Mutating a nanobody against a fly C-type lectin domain

The starting design was a 120-residue nanobody, and the modelling could not place it on its target with any certainty. The target was a C-type lectin domain-containing protein from the Calyptratae, possibly just one domain of it. Every structure and every effect on binding described here was computed rather than measured.

Target sequence: MTLVAVDTLEKNAALIKILKTQFDDKHFNIWIGGNDLGNNGFFIWYSTGKRFEFTNWSKGNPDHYTELEHCVHYFDRTDFEWNDANCMQKMGFICEENRFLKEMRKNLAVKKNFIDQLFLL

Starting nanobody: QVQLQESGGGLVQAGGSLRLSCAASGSILRDLYMGWYRQAPGKEREQVAGITSRGRTNYADSVKGRFTISRDNDTVYLQMNSLKPEDTAVYYCAALYSSPENPFILFLYWGQGTQVTVSS

Modelled complex:
């Protein structure tokens, strides 16, 4: 499990619908998997290592001059727009299974099962 | 760790029916929500139907009256009637859980998807 990567318009829309359905449109701060810890102002998704292409920043964010704000969250004062904040702040967070690792594990399990069947024959 | 397994997808003629199933296994987390989402090529993933742990349901306008979501313990079902070619998509099961000790720690699981193809 890693913090969710909100890397497409489609995934962002799906996540917002899930959260709104569960919490009756209430907003609260939720960590997502984006950060610029490796290079200030250069945001990546932790789970994939890919640079942000799709973004949903709230007005005035990210602040490129803040050395202390490196982590990305859904901002409770907005309708699921993004803010950068100090990674040590306590808030909720949402995790997902790493999609690439899940695909790799599935493929390896299929290969192992096929090989095991061959040796039994 | 939670695993979601979809089944029931396939090829069906327009006007036909399918029943999708999604079985959740291995969870010690607090169940909050299970739902179905779909994505056709070149389109955004959209909610189809959802059901909360207390049984409250919701549906996309495009499927109201044709699709019914229900659940039995850790399995969620989607009954799809009067299927149309526009219902053709990969259907994904989704489940949202929370930590029993902290309701603001959320875990989202997606299934691998099951193909539904409706021929005209």
């Amino acid at each position: 499990m890693t913090l969710v990567a909100v890397d497409t318009l489609e995934k962002n829309a799906a996540l917002i619908k899930i959260l709104k359905t569960q919490f009756d449109d209430k907003h609260f701060n939720i960590w997502i998997g984006g950060n610029d810890l490796g290079n200030n102002g250069f945001f990546i998704w932790y789970s994939t290592g890919k640079r942000f292409e799709f973004t949903n920043w709230s007005k005035g964010n990210p602040d490129h001059y803040t050395e202390l704000e490196h982590c990305v969250h859904y901002f409770d004062r907005t309708d699921f727009e993004w803010n950068d904040a100090n990674c040590m702040q306590k808030m909720g967070f949402i995790c997902e299974e790493n999609r690439f690792l899940k695909e790799m594990r599935k493929n390896l399990a299929v290969k192992k099962n096929f090989i095991d069947q061959l040796f039994l024959l | 760790q939670v695993q979601l397994q979809e089944s029931g997808g396939g090829l069906v003629q327009a006007g036909g029916s399918l029943r999708l199933s999604c079985a959740a296994s291995g969870s010690i987390l607090r169940d909050l929500y299970m739902g179905w989402y779909r994505q056709a090529p070149g389109k955004e993933r959209e909610q189809v139907a959802g059901i909360t742990s207390r049984g409250r349901t919701n549906y996309a306008d495009s499927v109201k009256g044709r699709f019914t979501i229900s659940r039995d313990n850790d399995t969620v079902y989607l009954q799809m009637n009067s299927l149309k070619p526009e219902d053709t998509a990969v259907y994904y099961c989704a489940a949202l859980y929370s930590s029993p000790e902290n309701p603001f720690i959320l875990f989202l699981y997606w299934g691998q998807g099951t193909q539904v193809t409706v021929s005209s």

Residues are numbered sequentially along each chain, not by an antibody scheme. Each round mutated the template, meaning the best design so far, and was judged against it.

Round 1 tried L108T in the binder's CDR3, which tended to worsen predicted binding. Threonine is smaller and more polar than leucine, but neither version settled on the target, so no particular contact could be blamed. The starting design remained the template.

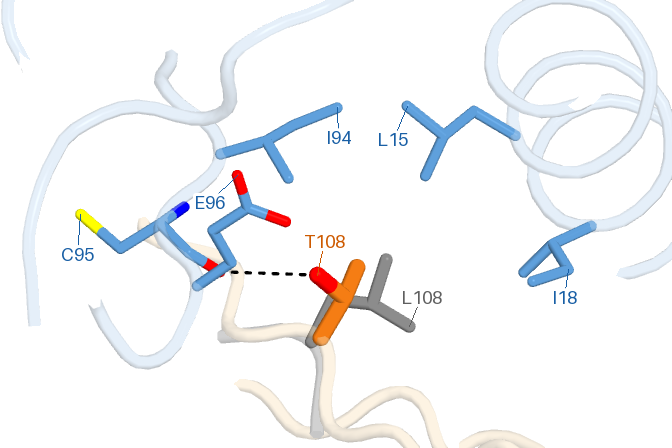
L108T beside target L15, I18 and I94, with the old side chain gray, the new one orange and target residues blue, as in all the close-ups. Each close-up shows one of several predicted models, with close polar atoms joined by dashes; the text goes by what most predictions agree on, which may be fewer bonds.

When the binder carried L96P and L106A, both in CDR3, in round 2, its predicted affinity fell. Proline restricts the backbone and alanine removes most of a hydrophobic side chain. With no reliable placement before or after, their effects could not be separated, and both were dropped.

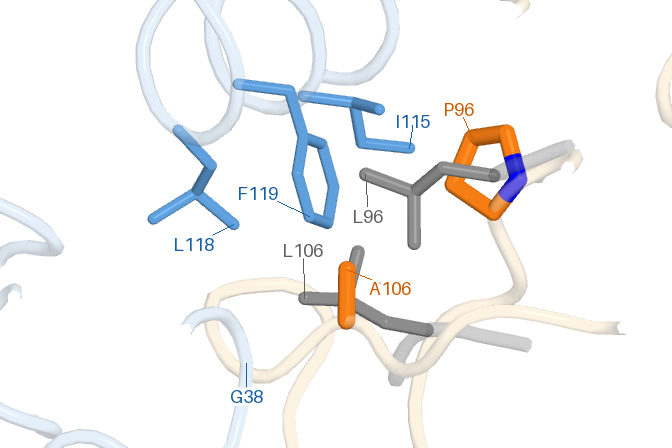
L96P and L106A near target I115, L118 and F119, with the old binder laid onto the new pose.

In round 3, M34S in CDR1 together with L106A was predicted to be detrimental to binding. Both shortened hydrophobic side chains. The binding mode stayed unresolved, leaving no contacts to explain the result, and the template stood.

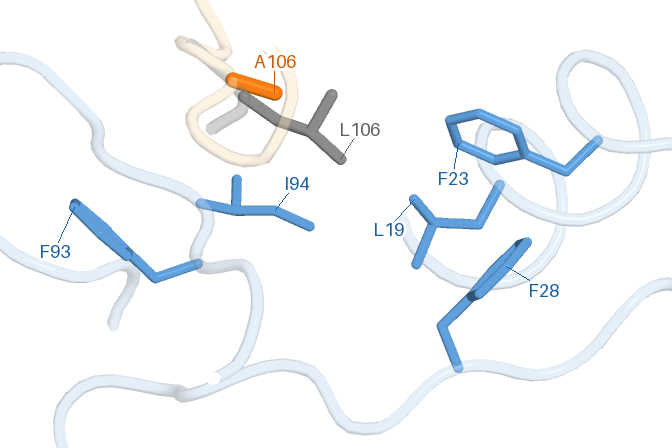
L106A with target F23, F28 and I94.

The affinity of the round 4 variant, L106P, was computed to sink below the template's. Proline lacks the backbone NH that leucine can offer a partner, though without a trustworthy pose this was only a possible cause. The leucine stayed.

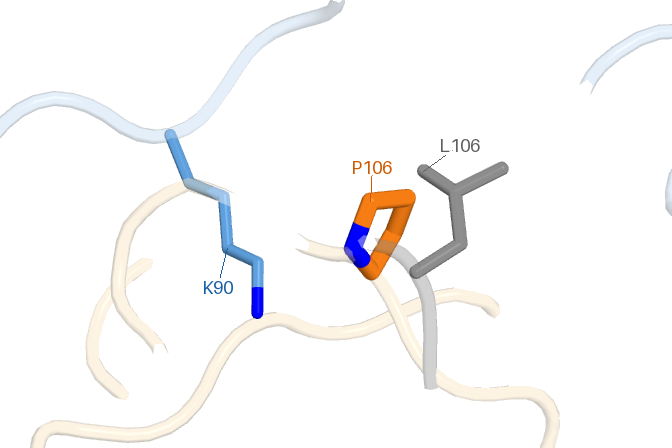
L106P near target K90, with the old binder laid onto the new pose.

Introduced in round 5, L106Q gave a predicted affinity that was compromised. Glutamine retained roughly the bulk of leucine but was polar, hinting that size alone was not enough here. The binder again found no definite site, and the mutation was discarded.

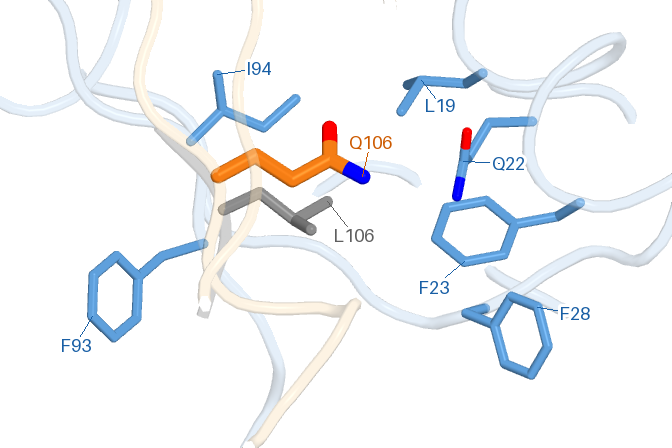
L106Q among target L19, F23, F28 and I94.

Round 6 put N58L in CDR2 and L108Y in CDR3: predicted binding went up against the template. A credible pose appeared where there had been none. Binder L58 lay against K17 and T21 of a target helix. Binder Y108 touched I18 on the same helix, while its backbone hydrogen-bonded to that of C95 in a target strand. Leucine suits the nonpolar parts of lysine and threonine, and a tyrosine ring offers a broad face to isoleucine, so either mutation may have helped. The pair was carried forward as the new template.

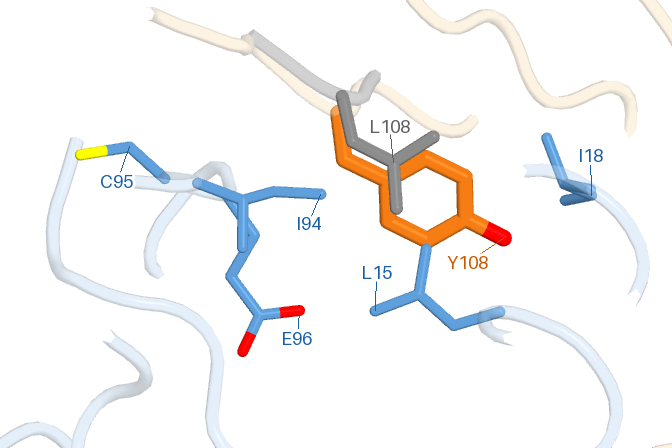
L108Y with target L15, I18, I94 and C95.

Round 7 tested Y33E in CDR1, which worsened predicted binding sharply. The binder's tyrosine had rested on target I18, and with glutamate the pose became uncertain. A charged carboxylate was probably a poor substitute for an aromatic ring against that hydrophobic side chain. Y33 was kept.

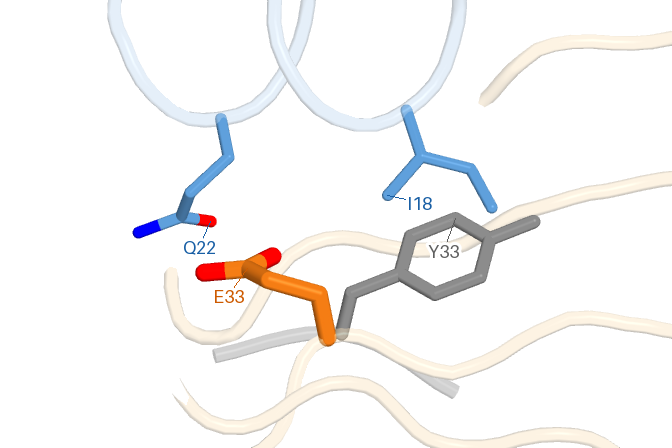
Y33E beside target I18 and Q22, with the variant laid onto the earlier design's pose.

With R56I in CDR2, in round 8, the binder's modelled affinity fell steeply. The arginine had formed a salt bridge with target D24 and a hydrogen bond to the backbone of target T21. An isoleucine side chain can make neither, which likely explained why the variant had no dependable placement. The template was unchanged.

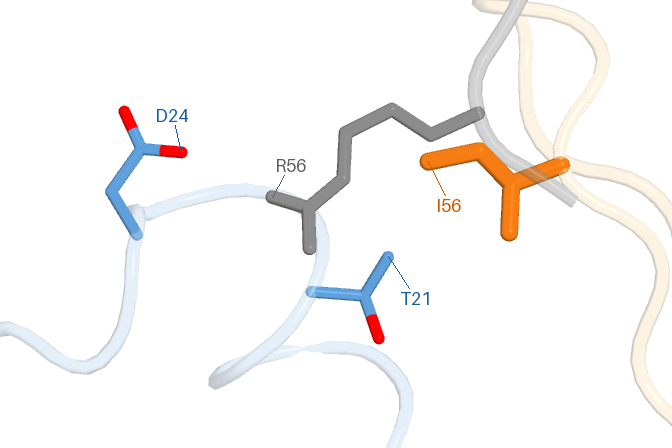
R56I with target T21 and D24.

For predicted binding, the round 9 combination of L106S and Y108L was highly detrimental. Binder L106 had nestled against target F23 and I94, its backbone hydrogen-bonded to those of F93 and C95. Binder Y108 had continued that pairing at C95 and covered I18. Shrinking both side chains plausibly weakened the support for this strand-like arrangement, and the pose was lost. The blame could not be divided, and neither mutation was kept.

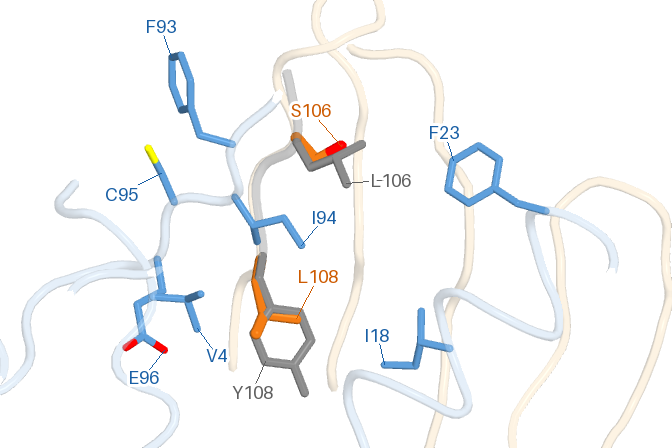
L106S and Y108L with target I18, F23, I94 and C95.

Round 10 returned to L106P, now in a template with a defined pose, and the variant's predicted affinity sank far below the template's. Proline could neither donate a backbone hydrogen bond to the target strand nor reach as far as leucine toward target F23 and I94. Either defect could have accounted for the unsettled pose, and L106 was retained.

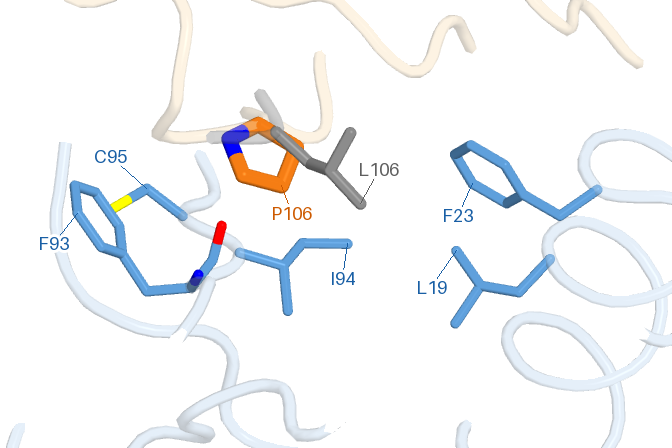
L106P beside target F23, F93, I94 and C95, with the variant laid onto the earlier design's pose.

Introduced in round 11, L106N left the computed affinity badly compromised. Asparagine had the backbone NH that proline lacked, yet the binder still lost its defined position. This suggested that backbone pairing was not sufficient, and that target F23 and I94 needed a sizeable nonpolar partner, as the other substitutions at 106 also implied. The mutation was dropped.

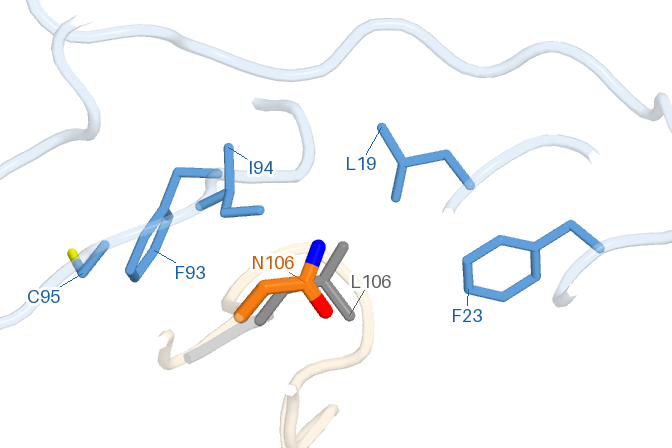
L106N beside target L19, F23 and I94, with the variant laid onto the earlier design's pose.

Round 12 made S99A and P100L in CDR3: predicted binding rose above the template's. Neither position touched the target consistently, before or after, so contacts did not explain the gain. A change in the loop's preferred shape was possible, but could not be assigned to either mutation. Both entered the template.

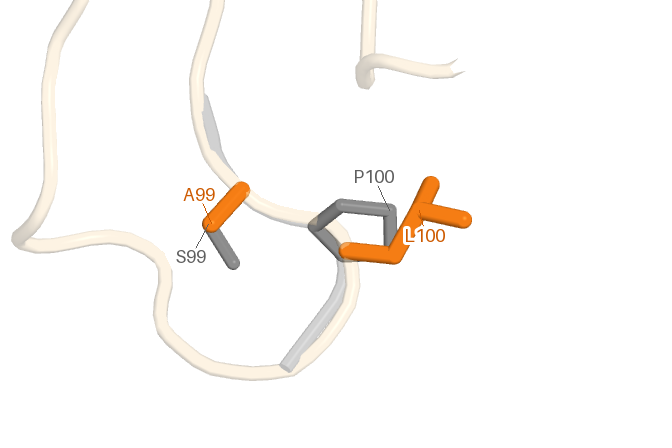
S99A and P100L, with no target residue close enough to be drawn.

Round 13 tried D31L in CDR1, which tended to improve predicted binding. It removed a negative charge near binder Y33, but neither aspartate nor leucine made lasting contact with the target. Any benefit was presumably indirect. This variant became the template.

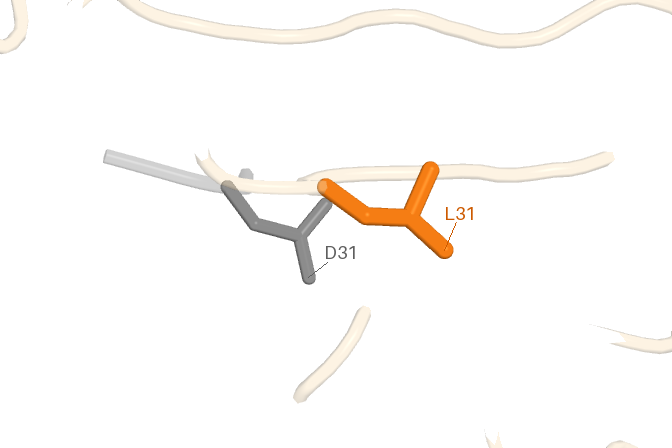
D31L, with no target residue near enough to appear.

When the binder carried M34A in CDR1, in round 14, its expected affinity rose. Position 34 stayed out of contact with the target, but the interface shifted. Binder L32 now met target F23, binder Y33 reached T21, and framework Q47 gained a hydrogen bond to K17. In exchange, binder E44, Q47 and L58 lost their packing against target E10, A14 and K17, respectively. Position 34 usually points into a nanobody's core, so the smaller side chain may have let CDR1 settle differently. The earlier M34S was no clean comparison, having come with L106A in a different template. M34A was carried forward.

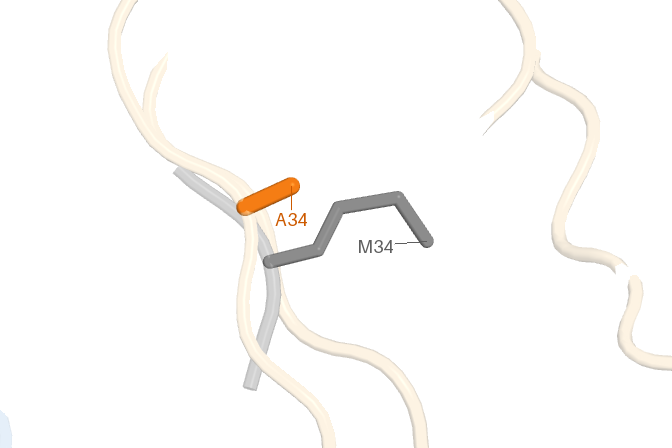
M34A, with no target residue within drawing range.

In round 15, L96I with Y109F, both in CDR3, was predicted to be strongly detrimental to binding. Binder residue 96 still touched target I18, and residue 109 still touched target M1, so the contacts did not account for the loss. Isoleucine's branching next to the backbone or the missing tyrosine hydroxyl might have mattered. Both mutations were rejected.

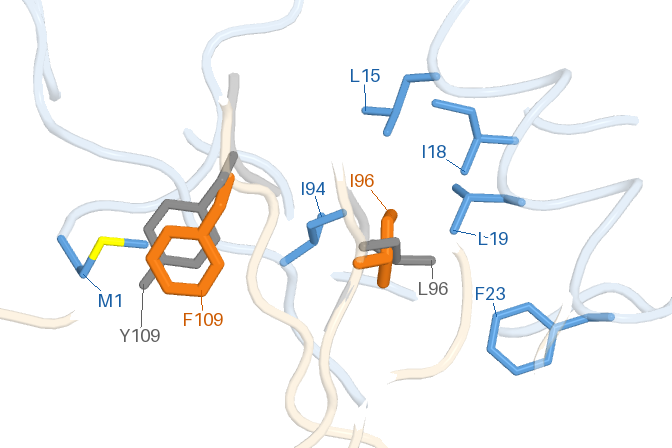
L96I and Y109F with target M1, L15 and I18.

The round 16 variant combined S53R in CDR2 with Y108I, and its modelled affinity sank well below the template's. Binder S53 had hydrogen-bonded to target Q22 through both backbone and side chain, whereas arginine made no persistent contact. Binder I108 kept the backbone bond to target C95 and the packing with L15 and I94, but traded I18 for E96. Elsewhere, binder L96 gained contact with target Q22, while binder L32, Q47 and T52 lost their hold on F23, K17 and Q22, respectively. The grip on the helix seemed to have loosened, through either mutation or both. The template was kept.

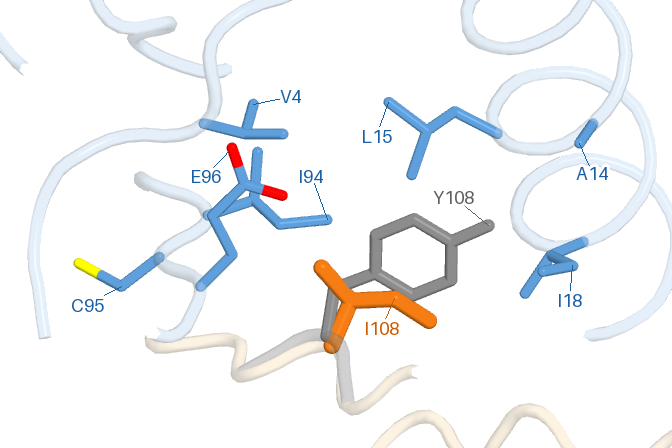
Y108I with target L15, I18, I94 and E96.

Introduced in round 17, F104Y in CDR3 gave a reduced predicted affinity. The tyrosine preserved the backbone hydrogen bond to target F93 and added contact with target F28. That extra contact did not explain the decline, though the hydroxyl may have been poorly accommodated near a nonpolar ring. F104 stayed.

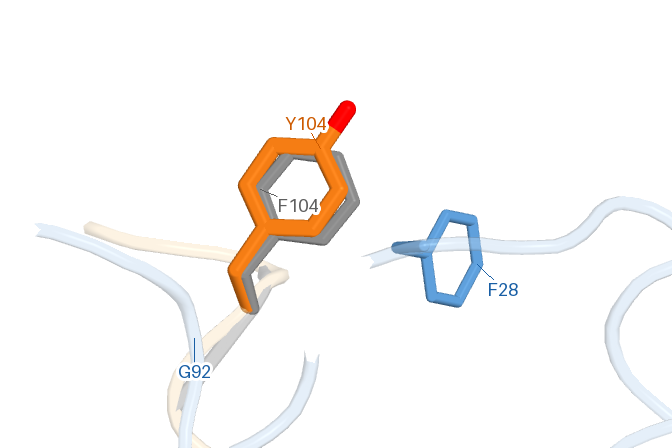
F104Y near target F28 and G92, with the old binder laid onto the new pose.

Round 18 placed Y33Q in CDR1: predicted binding dropped far below the template's. The tyrosine had spanned target I18, T21 and Q22, and with glutamine the binder could no longer be placed reliably. Since neutral glutamine fared poorly just as glutamate had, loss of the ring was a likelier cause than charge alone. The mutation was not adopted.

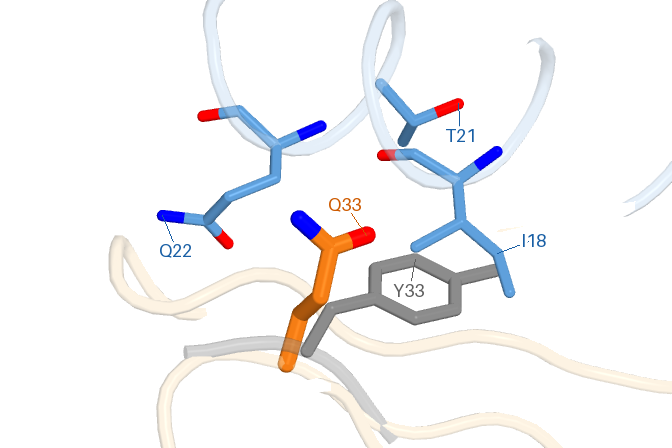
Y33Q beside target I18, T21 and Q22, with the variant laid onto the earlier design's pose.

The best design overall was the round 14 template, carrying D31L, M34A, N58L, S99A, P100L and L108Y. It was predicted to bind far better than the start, with moderate confidence in its interface.

Final nanobody: QVQLQESGGGLVQAGGSLRLSCAASGSILRLLYAGWYRQAPGKEREQVAGITSRGRTLYADSVKGRFTISRDNDTVYLQMNSLKPEDTAVYYCAALYSALENPFILFYYWGQGTQVTVSS

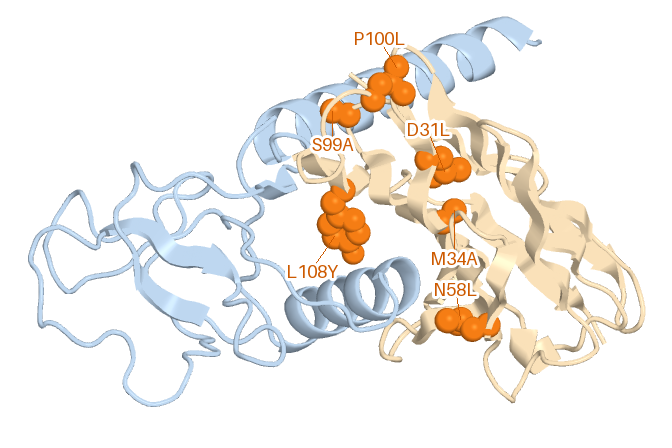
The whole final complex, with the target pale blue, the binder pale orange and side chains that differ from the start shown as orange spheres.

The predictions favored a binder that held the target's F93–C95 strand and the neighboring helix together. Along the strand, binder F104, L106 and Y108 supplied backbone hydrogen bonds, with hydrophobic I105 and F107 lying against target F93 and C95. Position 106 did best as leucine, which ended up against target F28 and I94. Tyrosine at 108 bridged target L15, I18 and I94, although it was never tested alone.

On the helix side, the models favored an aromatic ring at binder 33 over target I18, T21 and Q22, and arginine at 56 for target D24. The best design also had leucines at 32 and 96 against target F23 and I18, and a small hydrogen-bonding serine at 53 for Q22. Away from the contact surface, leucine at 31, alanine at 34 and the A99–L100 pair were favored for less certain reasons.

The predictions argued against proline or polar residues at 106, losing the ring at 33, removing the charge at 56 and adding a hydroxyl at 104. They also disfavored the conservative-looking L96I and Y109F pair, so retaining the same contacts was no guarantee of retaining predicted affinity.